Scientist: This site offers exposed strand edges, whose backbones need hydrogen-bond partners, with greasy side chains between them and an acid close by. The target is Inactive protein RESTRICTED TEV MOVEMENT 1-like, from Chenopodiaceae.

Target sequence: MDDSKTTSSTLIKLGPGGSSSSGDDAWDEQRKITQIFISYGKYSVTSLQFQYKEGGKLALSPVYGNSKHDSPKFSTITLKDYTEYITGLTGYCTGRLGFGFGLCNDEEEYTWISSFTIETNKRKYGPFGHPGQKSRSGDDTFEFQIGPGNQFGGFYGSFGCVPVQSGIDHEVALTSIGVYLKPS

Starting minibinder, 68 residues: MARRRRRRARRIRVTIPGPPGEIDIEISAPNASVEIIDPNNPPIRLDNPDITAAELERLLREFLRRRR

Modelled complex:
Amino acid sequence: MDDSKTTSSTLIKLGPGGSSSSGDDAWDEQRKITQIFISYGKYSVTSLQFQYKEGGKLALSPVYGNSKHDSPKFSTITLKDYTEYITGLTGYCTGRLGFGFGLCNDEEEYTWISSFTIETNKRKYGPFGHPGQKSRSGDDTFEFQIGPGNQFGGFYGSFGCVPVQSGIDHEVALTSIGVYLKPS
Amino acid sequence: MARRRRRRARRIRVTIPGPPGEIDIEISAPNASVEIIDPNNPPIRLDNPDITAAELERLLREFLRRRR
């Protein structure tokens, strides 16, 4: 078995937009992404799944986030042929003080991603989600540009339970998202 | 709490020419981190809240130095 393939590259990890807490489910996707499947609602992104190419074959990642929760919207990014590659990630964060049992203690500050947009060398995809109410905390936007070369090395992020709506049980939502760079 | 009033919309851009190509990074996220993950060395991490262009440039040049 060729072990050098599993450590083939040095990475730059950039981000994230948003933030994660210790109870969140972290994920990453560093394989060659060919499609991105996004489920989202009014003020949150509820799941991500990637189609990737590995060994010349297409495969699907696990669904990250809420695979069983109905979201009102679903979008697909398809990267056209081998000449389209990701060059940027932008988005919006929102936040709310929340009260929950056990996990959320009294008065805790929760933040999550309300929407994001992916830019490629050819076009922009998104926004996915709705910017919603602007936060007064100063964490309402993020932008990562990774240059005109083909340097994109994947995504990472987290999902957690957050109080998307006042008076409603916490729901699973994207709480952070960032990018890897793999300079050639 | 150590949550300081953050300067928003600060845009940090670092471009480093070199083989096999240019590293070109632009950041506009007040709490982002930059981490170099190197299979042969300990990771190097520059944490928020104080990413500056000068610190990012130093970190990226160290990354390039390690790849030699």

How do they meet?

Colleague: Every structure and outcome here is computed, and none is measured. The binder's second strand pairs with target E143, Q145 and G147, and its third with target L11, K13 and G15. Binder I25 and I27 rest against target L14, while F63 reaches in from the helix.

Scientist: With R8S and P20F, is binding tightened or loosened?

Colleague: Seemingly neither, in the prediction. Binder R8 only grazes the target, and serine makes no lasting contact. F20 reaches target P183 and S184, which proline does not, with no net benefit. The starting sequence remains the working design.

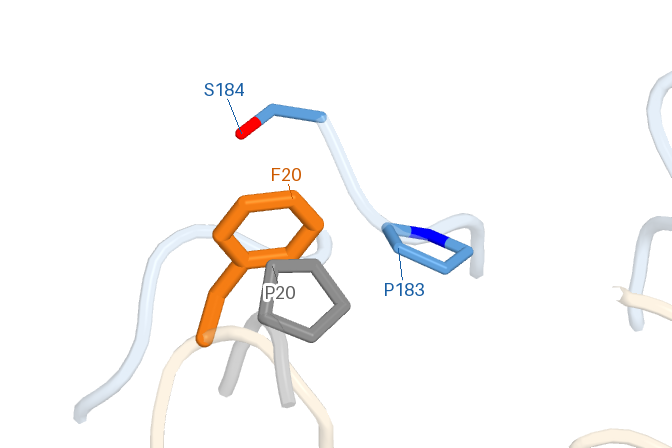
P20F by target P183 and S184, with the old binder overlaid on the new pose; old side chains are gray, new ones orange and target residues blue. Here and below, any dashes link polar atoms that lie close in one sampled model; only those that persist from model to model count as bonds in the text.

Scientist: Is binding worse or better with P20D?

Colleague: Predicted to be better. Aspartate settles against target S184, and binder V34 picks up target L14. Both contacts also appear in the phenylalanine design, so they don't explain the gain, though a polar residue may suit this loop. P20D is carried forward.

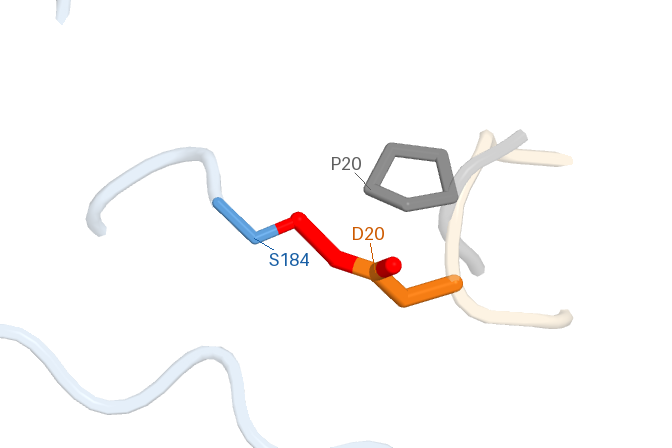
P20D by target S184, with the old binder overlaid on the new pose.

Scientist: How would you classify E35P with I37A?

Colleague: Strongly affinity-reducing, as modelled, with no reliable bound arrangement. In the working design, these positions pair with the backbone of target K13 and L11. Proline has no amide hydrogen to donate, and alanine gives up most of isoleucine's packing surface. Either could be responsible.

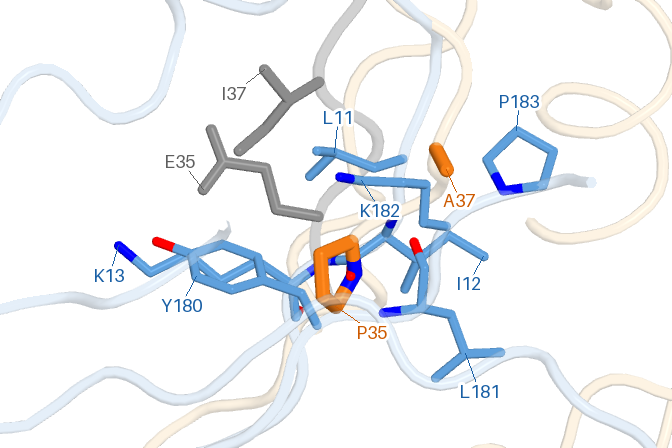
I37A and E35P near target L11, I12 and K13, overlaid on the earlier design's pose.

Scientist: Would you expect E22P, D24T and E26T to destabilise the complex?

Colleague: No, it is predicted to be stabilised. The threonines keep the backbone bonds to target G147 and Q145, though proline loses E22's bond to target Q151. Threonine favors strands, and replacing E26 removes a negative charge beside target E143. Both effects may help, but no mutation is isolated. All three join the working design.

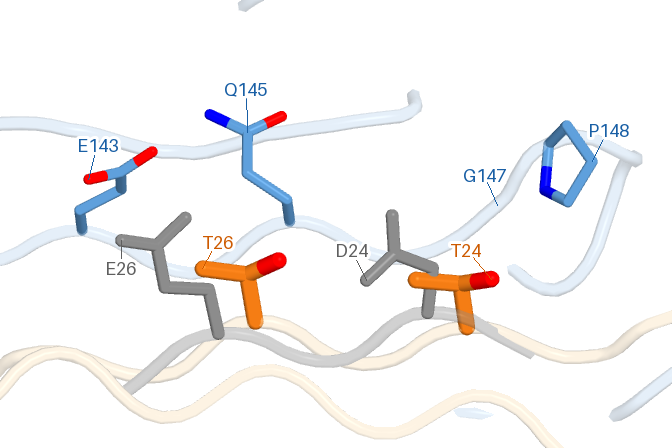
E26T and D24T beside target E143, Q145, G147 and P148.

Scientist: True or false: with I27H and F63Y, binding falls below the working design's.

Colleague: True, and by a long way in the prediction. Histidine still meets target F144 and adds L14. Tyrosine hydrogen-bonds to the backbone of target T10 and P183, but loses phenylalanine's packing against L11 and L181. Polar groups may be costly in these greasy surroundings.

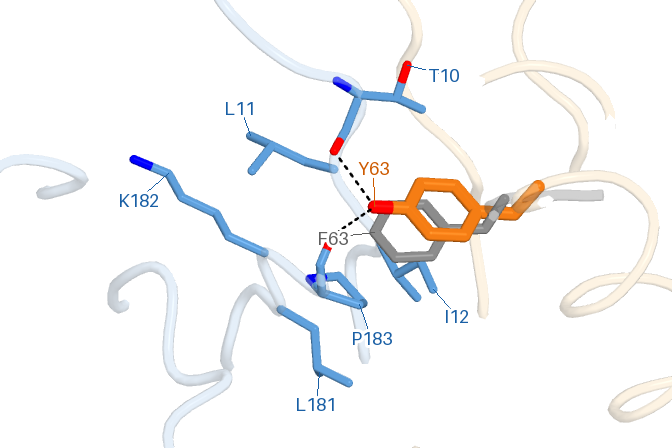
F63Y among target T10, L11, I12, L181, K182 and P183.

Scientist: Does E35I tighten or loosen binding?

Colleague: Neither, by the look of the model. Isoleucine keeps the backbone bond to target K13 and adds packing against it, while some contacts elsewhere fade. The backbone seems to matter more here than the charge. E35 stays.

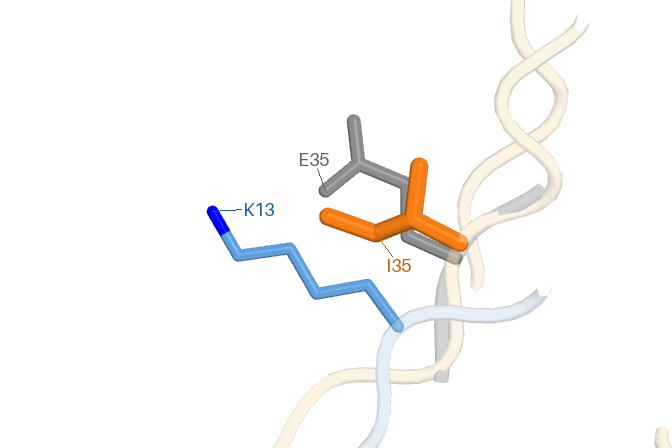
E35I beside target K13.

Scientist: Is binding worse or better with S28E and I37P?

Colleague: Much worse, as computed. Glutamate keeps serine's backbone bond to target E143 but puts acid beside acid. Proline lies against target T10, L11 and I12, yet loses isoleucine's backbone bond to L11. Both are plausible penalties.

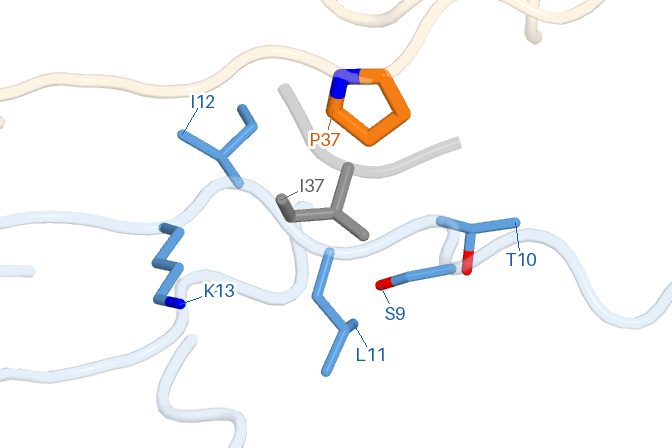
I37P along target S9 to K13.

Scientist: Where would you class I27W with S28R?

Colleague: As sharply affinity-reducing, by prediction. Tryptophan touches target L14 as well as F144, and arginine keeps the backbone bond to target E143 without forming a salt bridge. Binder T24 loses its pairing with target G147, so the added bulk may displace the strand.

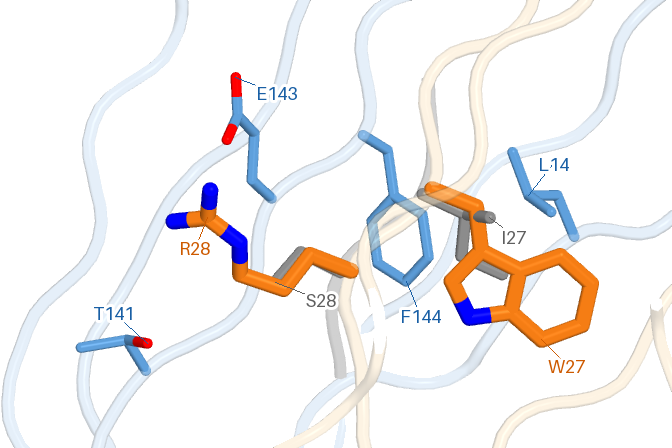
S28R and I27W near target L14, T141, E143 and F144.

Scientist: Should P22A, A32I and S33Q destabilise the complex?

Colleague: Yes, the predicted destabilisation is large. Alanine loses proline's faint contacts, and I32 only brushes target G15, where A32 sits snugly. Glutamine keeps the backbone pairing with G15 but lacks serine's additional hydrogen bond. This spot may have room only for small residues.

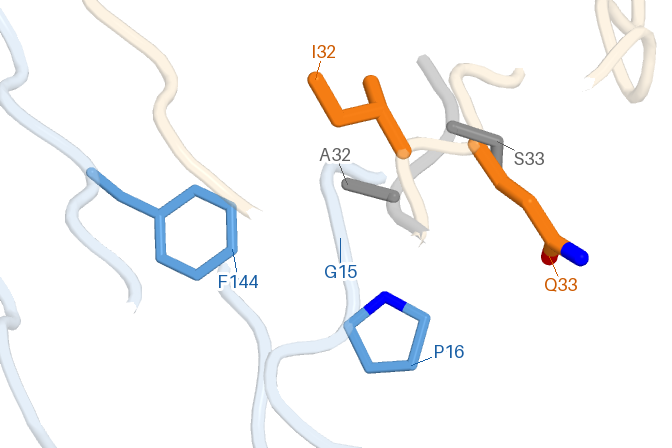
S33Q and A32I near target G15, P16 and F144.

Scientist: True or false: A32G, I37N and L59Y leave the binder binding less well.

Colleague: True, far less well in the model, which finds no dependable placement. The original residues pack against target G15, K13 and I12, respectively. Glycine adds flexibility, asparagine is a poor strand former and tyrosine is bulkier than leucine, but their effects can't be separated.

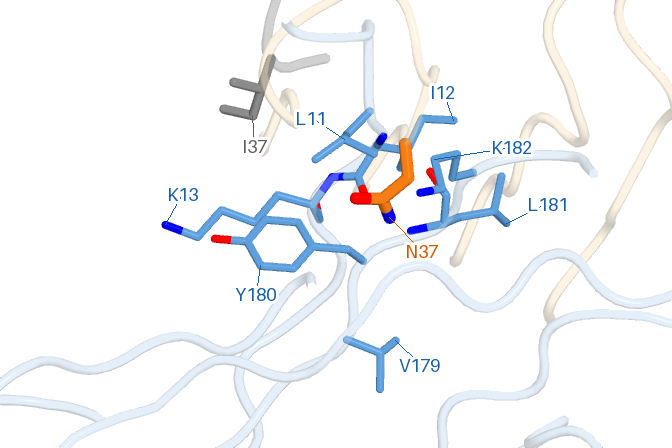
I37N near target L11, I12 and K13, overlaid on the earlier design's pose.

Scientist: With S28A and R67S, is binding tightened or loosened?

Colleague: Tightened, going by the prediction. Alanine preserves the backbone bond to target E143. Serine rests against target P183, giving up arginine's hydrogen bond there and its contact with target T10, while binder F63 gains target K182. These contacts don't clearly explain the improvement. Both mutations enter the working design.

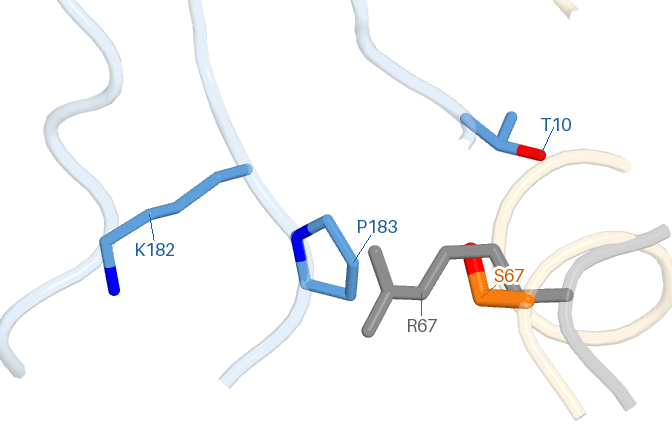
R67S near target T10, K182 and P183.

Scientist: Is I23V worse or better?

Colleague: Neither; predicted binding is about the same. Valine meets target Q151 just as isoleucine does, so the extra carbon seems dispensable. I23 stays.

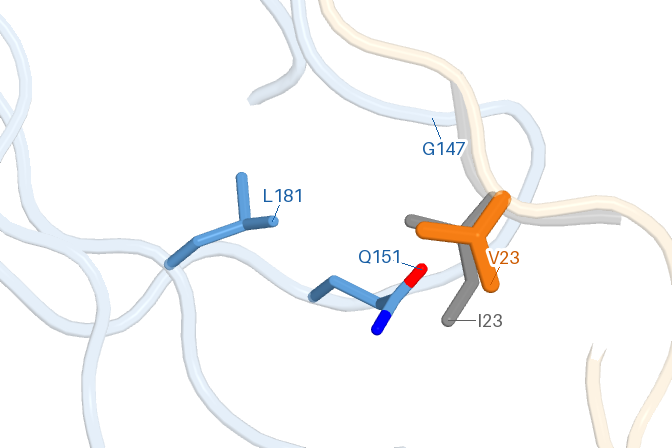
I23V near target G147, Q151 and L181.

Scientist: How do you classify P39A?

Colleague: Neutral, as modelled. Proline lies against target S9 and alanine has no lasting contact, suggesting that this loop contact contributes little. P39 stays.

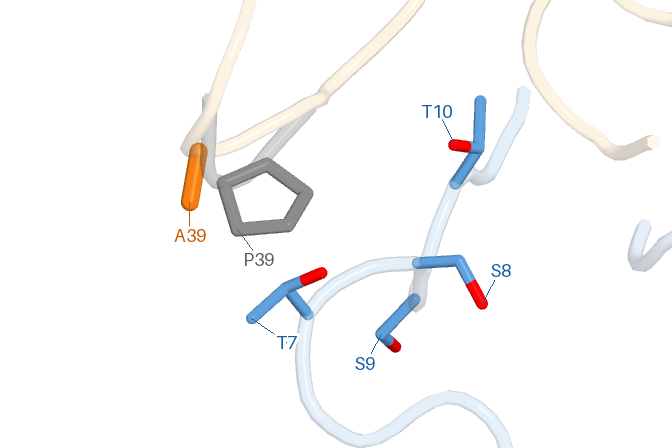
P39A beside target T7, S8, S9 and T10.

Scientist: Would R3K, R6E and I23P destabilise the complex?

Colleague: Yes, it is expected to be much less stable. Binder position 3 has no persistent contact either way, and E6 loses arginine's glancing touch on target D139. P23 hardly reaches target Q151, where isoleucine packs. Proline may distort the strand, though the charge reversal could also matter.

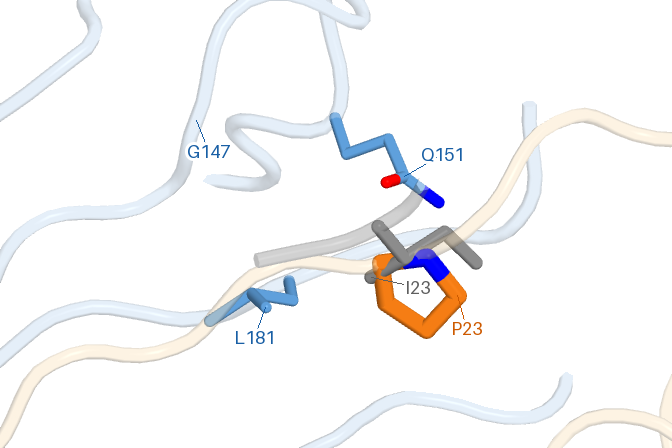
I23P near target G147, Q151 and L181.

Scientist: True or false: with I23V, S33T and I36L, the binder no longer binds as well.

Colleague: True, with a large predicted loss. Valine still meets target Q151, threonine keeps serine's bonds to target G15, and leucine packs against target I12, which I36 only skims. However, binder T24 loses target G147, and binder I25 loses target L14. Since I23V alone is neutral, I suspect the other mutations, or the combination, shift the strands.

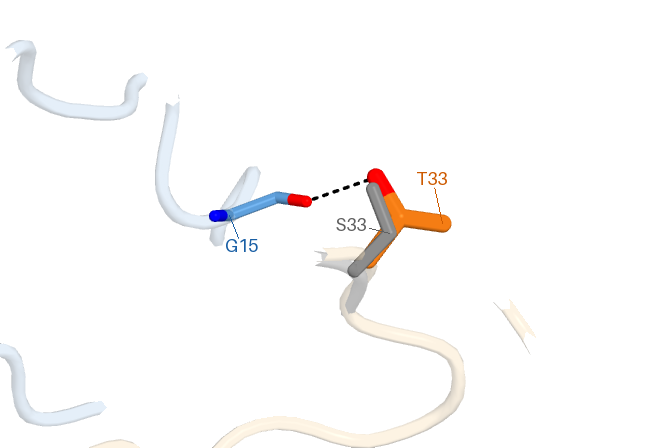
S33T beside target G15.

Scientist: Does I27V tighten or loosen binding?

Colleague: Apparently neither, as computed. Valine keeps isoleucine's contacts with target L14 and F144, so a slightly smaller branched hydrocarbon seems sufficient. I27 stays.

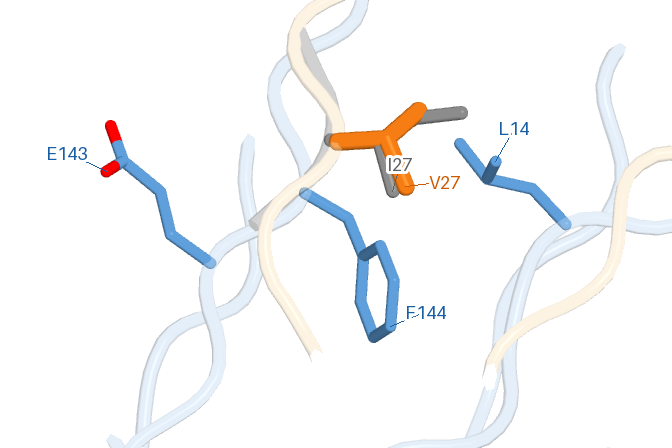
I27V near target L14, E143 and F144.

Scientist: Which design is best overall?

Colleague: The one carrying P20D, E22P, D24T, E26T, S28A and R67S. It is predicted to bind far better than the start, with a confidently modelled interface.

Its sequence: MARRRRRRARRIRVTIPGPDGPITITIAAPNASVEIIDPNNPPIRLDNPDITAAELERLLREFLRRSR

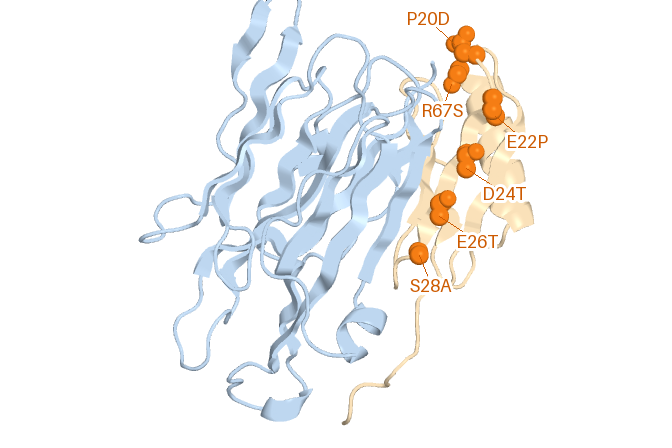
The final complex, with the target pale blue, the binder pale orange and side chains that differ from the start as orange spheres.

Scientist: What does this target want from a binder?

Colleague: The predictions favor intact pairing along both edges: binder 24, 26 and 28 with target G147, Q145 and E143, and binder 33, 35 and 37 with target G15, K13 and L11. Between them, they favor hydrocarbon side chains: I25 and isoleucine or valine at 27 against target L14, with L59 and F63 against target I12. The best design also has aspartate at 20, threonines at 24 and 26, small residues at 28, 32, 33 and 67, and isoleucine at 37.

The predictions disfavor designs with proline at 23, 35 or 37, large rings or polar groups at 27, tyrosine at 59 or 63, or long charged side chains at 28. Those warnings all come from combined mutations, so the blame on any single position remains an inference.